Engineer: The target is a YybH family protein from Bacilli, and the binder is a nanobody of 114 residues.

Target sequence: MSNKYKNLDILEDYIMRINTHDFKQVNEILTKKSLFIFTDQICSTPNEIQNYFENAWIEIRDEVYAANEVRLLFEDNHTKVYTYIYEYSGYDCNDQYVKGKGKATNVFCKIDGSWKLVHEHLSSF

Starting nanobody: QVQLVESGGGLVQVGGSLRLSCVVSGSNFERSIVGWYRQAPGKRREMVADIFPFGKTRYAGSVKGRFTISRDNAKKTSYLQMNNVKPEDTGVYYCRLVSIGFYWGQGTQVTVSS

Numbering runs sequentially along each chain, with no antibody scheme. Where is the site?

Analyst: It spans the target's helical residues from Glu12 to Thr20, a strand from Val64 to Asn68, and nearby strand and loop residues. All structures and binding outcomes here are computed, not measured.

Engineer: Each step starts from the baseline, the best design so far. The first swap is p.Phe102Lys in CDR3, where the phenylalanine rests against the target's Ala66, Asn68 and Glu87, and its backbone hydrogen-bonds to Asn68. Does the variant bind more tightly or more loosely?

Analyst: More loosely, by prediction, so the baseline stays. Lysine touches Asn68 and forms a salt bridge with Glu87, but loses the Ala66 contact and the backbone bond. The charge pair probably cannot replace a ring lying across the strand.

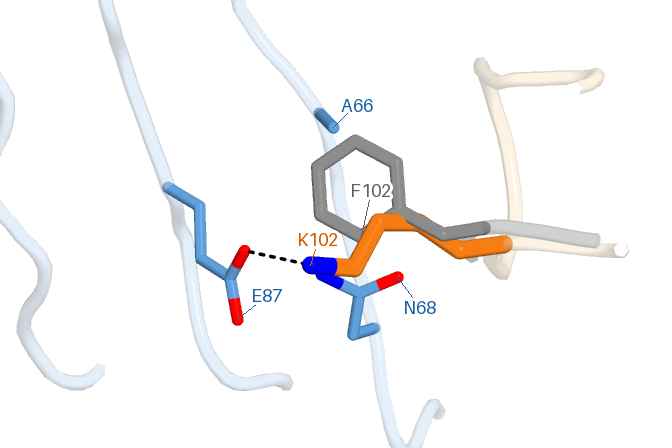
The p.Phe102Lys swap beside target Ala66, Asn68 and Glu87, with the old side chain gray, the new one orange and target residues blue. These views use one predicted model apiece and draw its polar contacts as dashes; the text follows the consensus of the predictions, so the two can differ.

Engineer: In CDR2, Lys56 has a hydrogen bond to target His21 and a salt bridge with Asp62. Is p.Lys56Arg predicted to be the better binder?

Analyst: No, it is predicted comparable, and lysine stays. Arginine gives up the salt bridge, but bonds to and lies against His21, and hydrogen-bonds to the target backbone at Asn19 and Thr20. The gains and the loss may cancel.

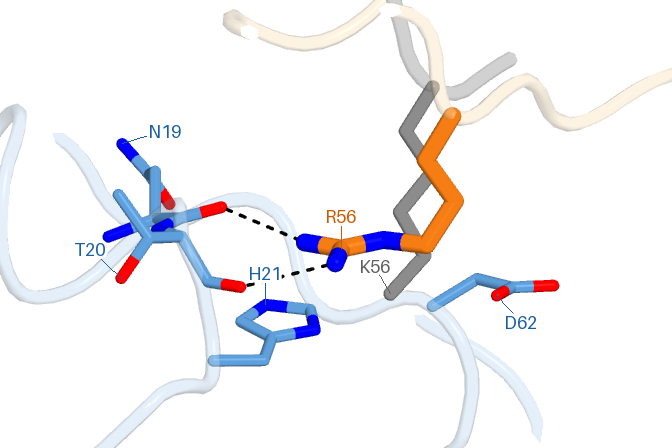
The p.Lys56Arg swap with target Asn19, Thr20, His21 and Asp62.

Engineer: Assume p.Arg96Phe is introduced in CDR3, where the arginine only grazes target Val64. Is binding predicted to drop?

Analyst: Yes, it is predicted to drop sharply, and no reliable complex emerges. So slight a contact does not explain this; the arginine may support the nanobody's own structure.

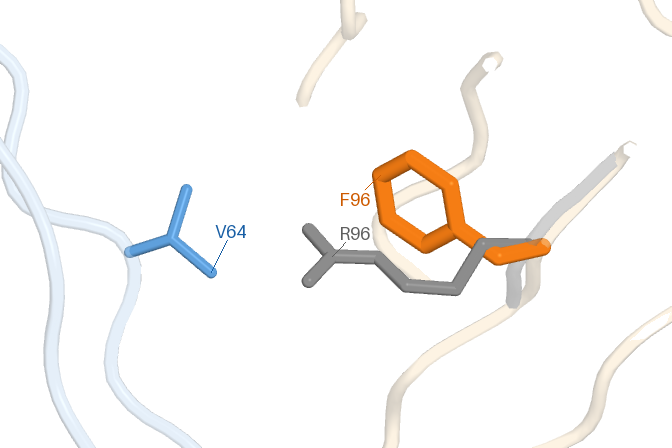
The p.Arg96Phe variant laid onto the earlier design's pose, near target Val64.

Engineer: In CDR1, Arg31 lies against target Asp13 and Met16, forming a salt bridge with the aspartate. Which way does p.Arg31Tyr shift affinity?

Analyst: Upward, by a large predicted margin, and this becomes the baseline. Tyrosine settles against target Tyr5 and Leu8, and the binder's Asn28 also gains contact with Leu8. An aromatic ring on this nonpolar loop patch is probably worth more than the salt bridge.

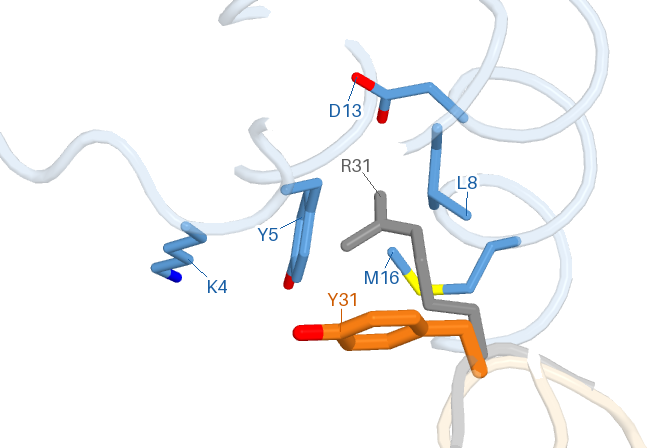
The p.Arg31Tyr swap with target Lys4, Tyr5, Leu8, Asp13 and Met16.

Engineer: Take p.Phe52Gln/p.Phe102Leu. Phe52 in CDR2 touches target Asn19, His21, Glu63 and Val64, while Phe102 covers target Ala66, Asn68 and Glu87. Is binding tighter or looser?

Analyst: Far looser in the prediction, with no trustworthy pose. Removing two rings probably costs much of the packing, though neither swap can be blamed alone.

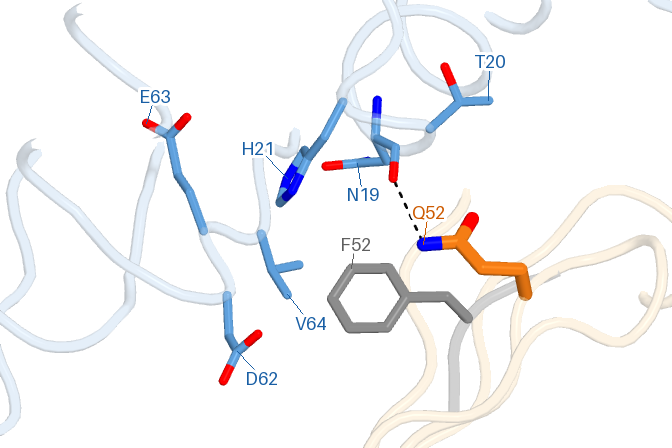
The p.Phe52Gln swap with target Asn19, His21, Glu63 and Val64.

Engineer: Gly101 in CDR3 shares a backbone-to-backbone hydrogen bond with target Ala67. Does p.Gly101Leu make a better binder?

Analyst: No, it is predicted much worse, and the nanobody cannot be placed with confidence. Where two backbones come this close, leucine may have no room.

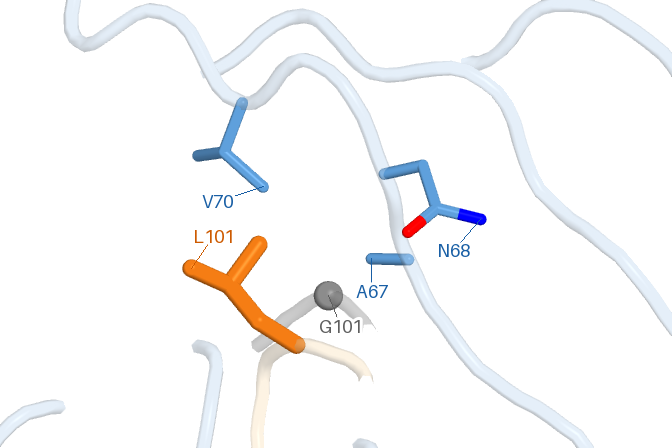
The p.Gly101Leu swap with target Ala67, Asn68 and Val70.

Engineer: Suppose p.Gly101Ser/p.Phe102Thr replaces both the glycine bonded to target Ala67 and the ring over Ala66, Asn68 and Glu87. Does binding fall?

Analyst: Yes, a steep fall is predicted, without a dependable pose. The pair may disturb how CDR3 meets the strand, but this step cannot separate their effects.

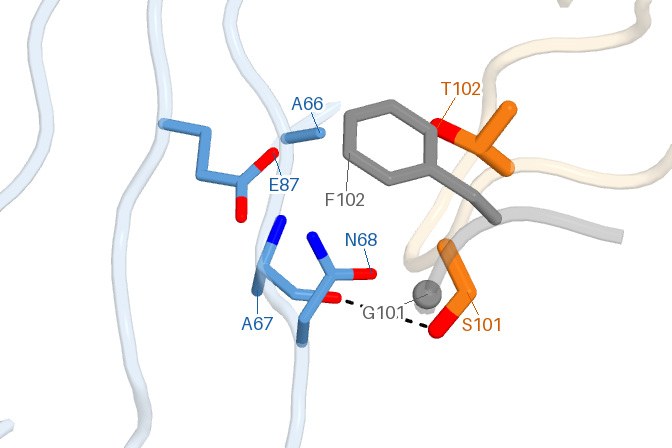
The p.Gly101Ser/p.Phe102Thr swaps with target Ala66, Ala67, Asn68 and Glu87.

Engineer: Predict the direction for p.Gly101Ile alone, at that same backbone link to target Ala67.

Analyst: Downward; computed affinity drops a long way, and no convincing complex forms. Isoleucine branches right beside the backbone, which likely hinders a close approach. The baseline still carries only p.Arg31Tyr.

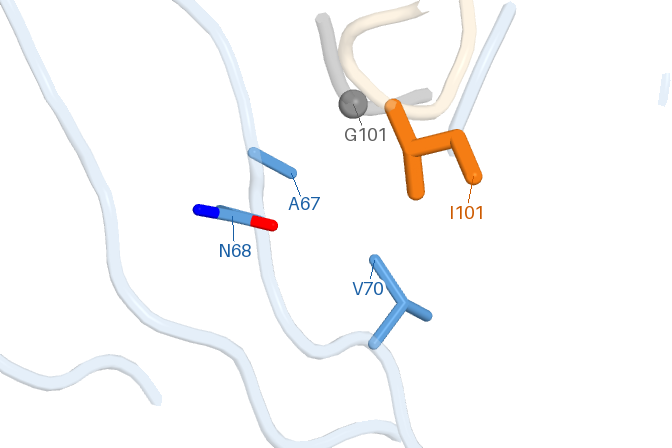
The p.Gly101Ile swap with target Ala67, Asn68 and Val70.

Engineer: Next door in CDR3, Ile100 contacts target Leu11, Glu12 and Val70. Does p.Ile100Ala bind more tightly or more loosely?

Analyst: More tightly, as modelled, and it joins the baseline. Alanine sits against target Glu12 and Ile15 and adds a backbone hydrogen bond with Ala67. The smaller side chain seems to let the loop pair more fully with the strand. That apparently outweighs two losses: the binder's Asn28 no longer bonds to Glu12, and its Val98 leaves target Val64.

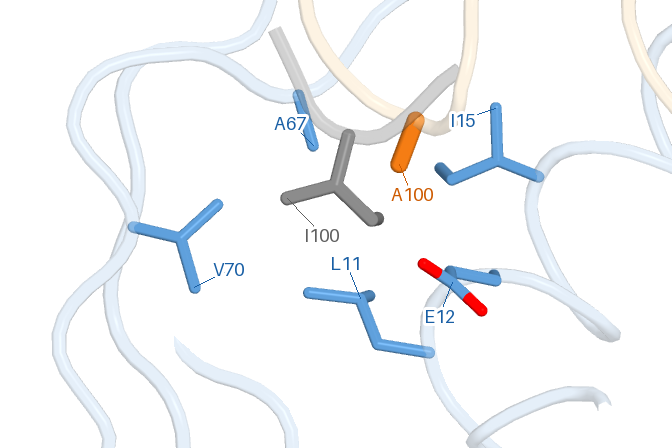
The p.Ile100Ala swap with target Leu11, Glu12, Ile15, Ala67 and Val70.

Engineer: Asn28 in CDR1 now touches target Asn7 and Leu8 and bonds to the Asn7 backbone, while Gly101 still pairs with target Ala67. Is p.Asn28Thr/p.Gly101Ser better?

Analyst: No, it is predicted far worse. Threonine only brushes target Leu8 and Glu12, although serine keeps the Ala67 bond and adds another. Lost CDR1 contacts, strain at position 101 or both could be responsible.

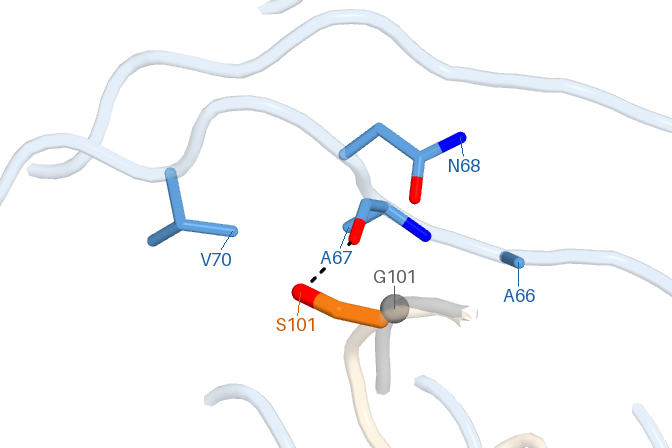
The p.Gly101Ser swap with target Ala66, Ala67, Asn68 and Val70.

Engineer: Assume p.Asp50Arg/p.Arg58Lys in CDR2. Asp50 scarcely reaches target Val64. Arg58 lies against target Asp62 and Val64, and hydrogen-bonds to the Asp62 backbone and to both backbone and side chain of Ser89. Does binding drop?

Analyst: Yes, predicted binding drops heavily, with no credible pose. A long, positive side chain at position 50 may crowd or repel its neighbors, but the two swaps are not tested separately.

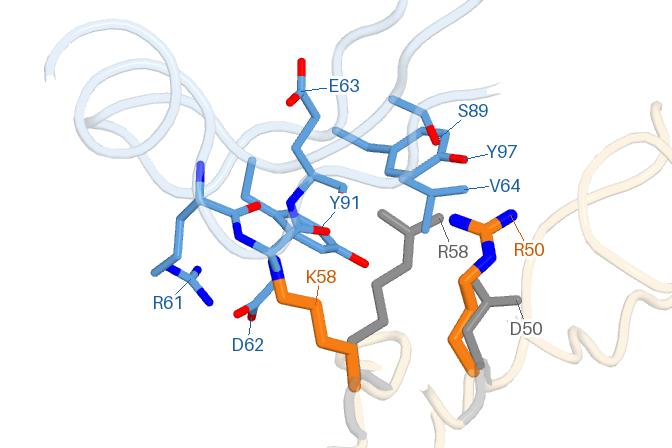
The p.Asp50Arg/p.Arg58Lys variant laid onto the earlier design's pose, near target Asp62, Val64, Ser89 and Tyr91.

Engineer: In this baseline, the binder's Lys56 has just its hydrogen bond to target His21. Which way does p.Lys56Tyr move affinity?

Analyst: Downward, and the expected loss is large, with the binding pose left uncertain. Since arginine is tolerated, the position seems to suit a flexible, positive side chain better than a rigid ring.

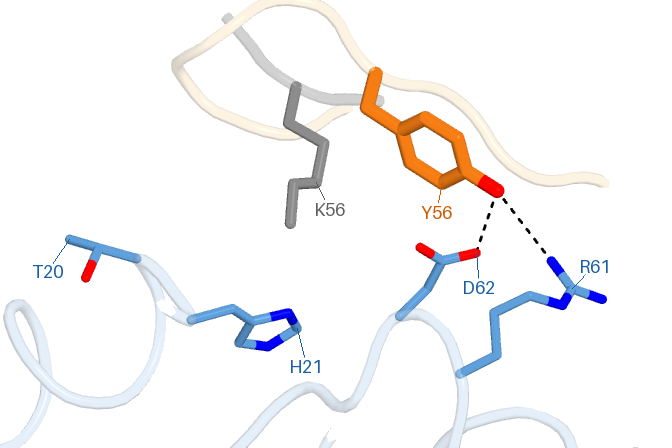
The p.Lys56Tyr swap with target Thr20, His21, Arg61 and Asp62.

Engineer: Tyr59 in CDR2 makes only glancing contact with target Tyr91. Is p.Tyr59Phe tighter or looser?

Analyst: Neither; it is predicted to bind about as well, so tyrosine stays. Phenylalanine hydrogen-bonds to Tyr91 through its backbone, and the missing hydroxyl appears to matter little.

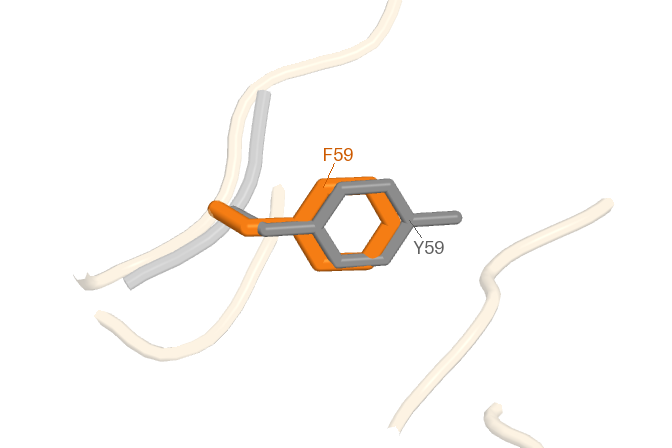
The p.Tyr59Phe swap, with no target residue close enough to be drawn.

Engineer: The pair p.Phe52Leu/p.Tyr59Arg changes that same peripheral tyrosine and the ring touching target Asn19, His21, Glu63 and Val64. Is it the better binder?

Analyst: No, it is predicted much worse and has no reliable pose. Both steps that remove Phe52 fare badly, which suggests the ring matters, but each includes a second swap.

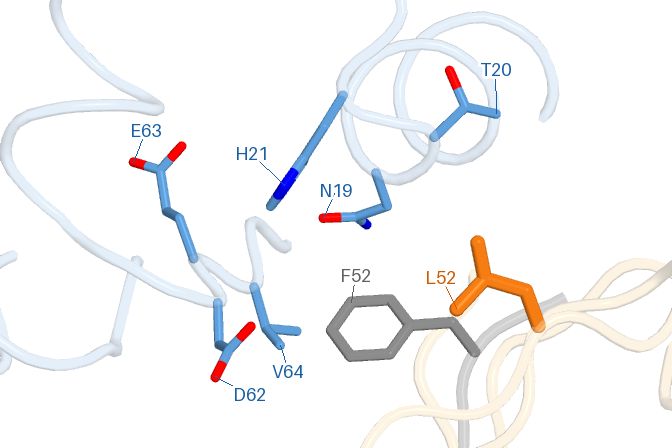
The p.Phe52Leu swap with target Asn19, His21, Glu63 and Val64.

Engineer: Suppose p.Arg58Phe alone replaces the arginine that touches target Asp62 and Val64 and bonds to Asp62 and Ser89. Is a drop predicted?

Analyst: Yes, a large one. Phenylalanine keeps only the packing against Asp62. The binder's Phe52 also loses target Glu63, and its Phe102 stops resting on Asn68. A stiff, bulky ring may fit poorly by the acidic loop and displace the wider interface.

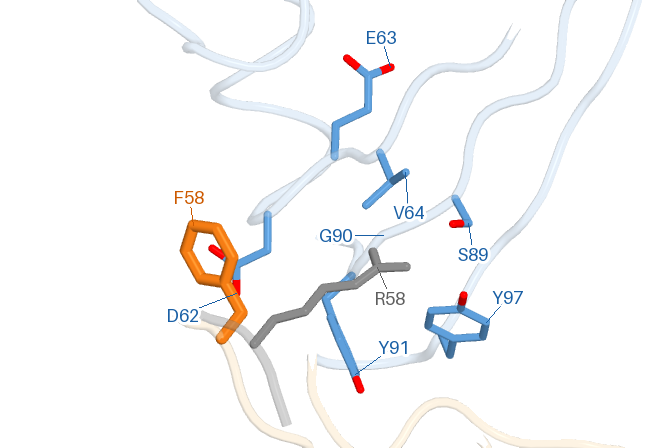
The p.Arg58Phe swap with target Asp62, Val64, Ser89 and Tyr91.

Engineer: Predict the direction for p.Gly101Ala, which adds a methyl group to the residue paired with target Ala67.

Analyst: Downward; predicted affinity falls greatly. The backbone bond survives and the binder's Val98 regains target Val64, but its Tyr31 loses Leu8. Together with the other swaps here, this suggests a need for glycine's small size or its unusual backbone freedom.

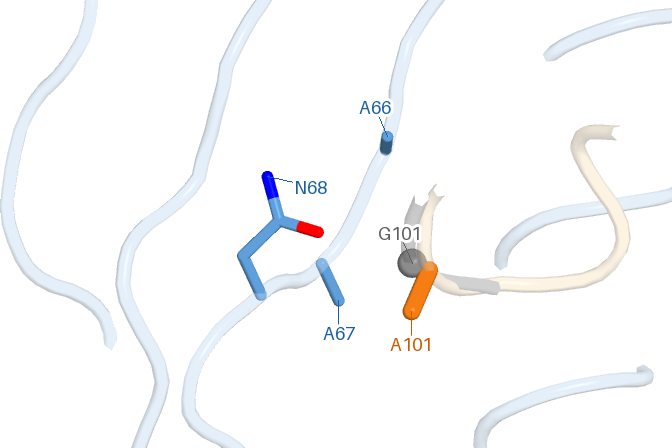
The p.Gly101Ala swap with target Ala66, Ala67 and Asn68.

Engineer: The binder's Ala100 touches target Glu12 and Ile15 and pairs with the Ala67 backbone. Does p.Ala100Ser bind more tightly or more loosely?

Analyst: More loosely, by prediction, so alanine stays. Serine keeps Glu12 and the backbone bond but loses Ile15. Its polar hydroxyl is probably a poorer match for that hydrophobic side chain.

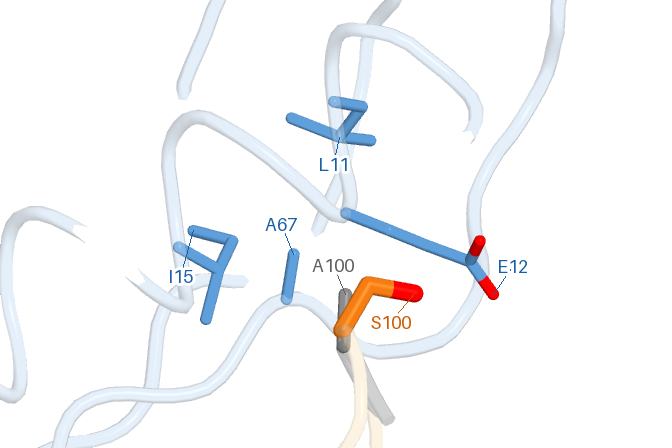
The p.Ala100Ser swap with target Leu11, Glu12, Ile15 and Ala67.

Engineer: Consider p.Ile33Val/p.Arg58Ser. Ile33 in CDR1 touches target Asn19 and Val64, and Arg58 has its contacts with target Asp62, Val64 and Ser89. Is this the better binder?

Analyst: Yes, it is predicted better, and both swaps enter the baseline. Valine keeps the isoleucine's partners, while serine touches and hydrogen-bonds to Asp62. The binder's Asp50, Phe52 and Pro53 gain packing against target Val64, Asp62 and Asn19, respectively. Smaller side chains may let CDR2 settle closer, though neither swap earns the credit alone. The arginine's hydrogen bonds are evidently replaceable.

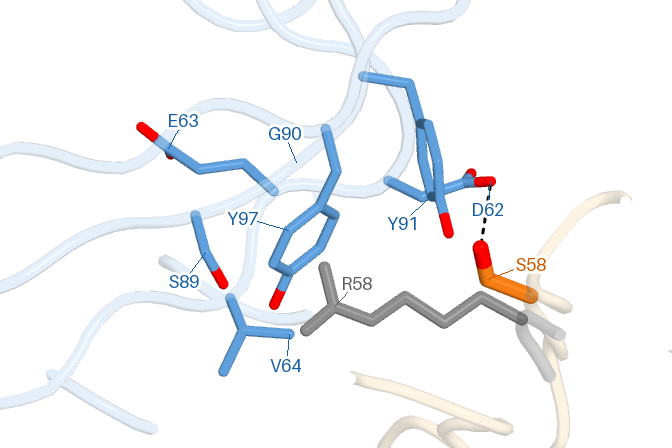
The p.Arg58Ser swap with target Asp62, Val64, Ser89 and Tyr91.

Engineer: Which design is best overall?

Analyst: The one carrying p.Arg31Tyr/p.Ile33Val/p.Arg58Ser/p.Ile100Ala. It is predicted to bind far better than the start, with a confidently modelled interface.

Final sequence: QVQLVESGGGLVQVGGSLRLSCVVSGSNFEYSVVGWYRQAPGKRREMVADIFPFGKTSYAGSVKGRFTISRDNAKKTSYLQMNNVKPEDTGVYYCRLVSAGFYWGQGTQVTVSS

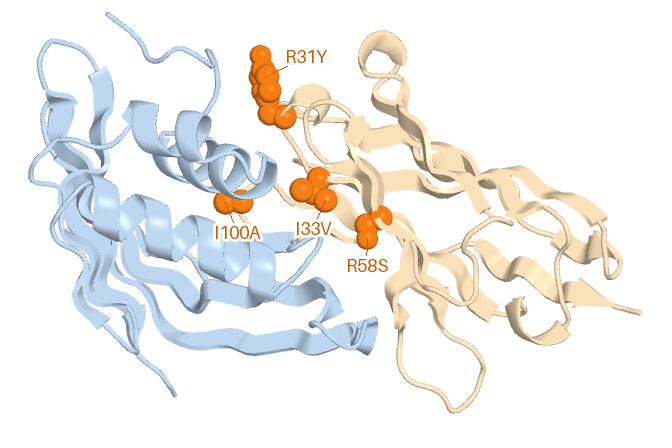
The whole final complex, with the target pale blue, the binder pale orange and the side chains that differ from the start as orange spheres.

Engineer: What does this target want from a binder?

Analyst: In CDR3, the predictions favor backbone pairing with target Ala67, through a small nonpolar alanine at 100 and glycine at 101, followed by Phe102 over target Ala66 and Glu87. In CDR1, they favor an aromatic Tyr31 against target Tyr5 and Leu8.

In CDR2, the favored design keeps Phe52 spanning target Asn19, His21 and Asp62 through Val64, with lysine or arginine suiting position 56 beside His21. A compact valine at 33 and a small polar serine at 58 are favored as a pair. The binder's Met47, Pro53, Phe54 and Val98 add packing, but their alternatives are untested.

The predictions argue against larger residues at binder position 101, serine at 100, lysine at 102, and aromatic rings at 56, 58 or 96. They also give reason for caution about replacing Phe52 or reversing the charge at 50, though that evidence comes only from paired swaps. Overall, they favor close fit and well-placed nonpolar contact over simply adding salt bridges or hydrogen bonds.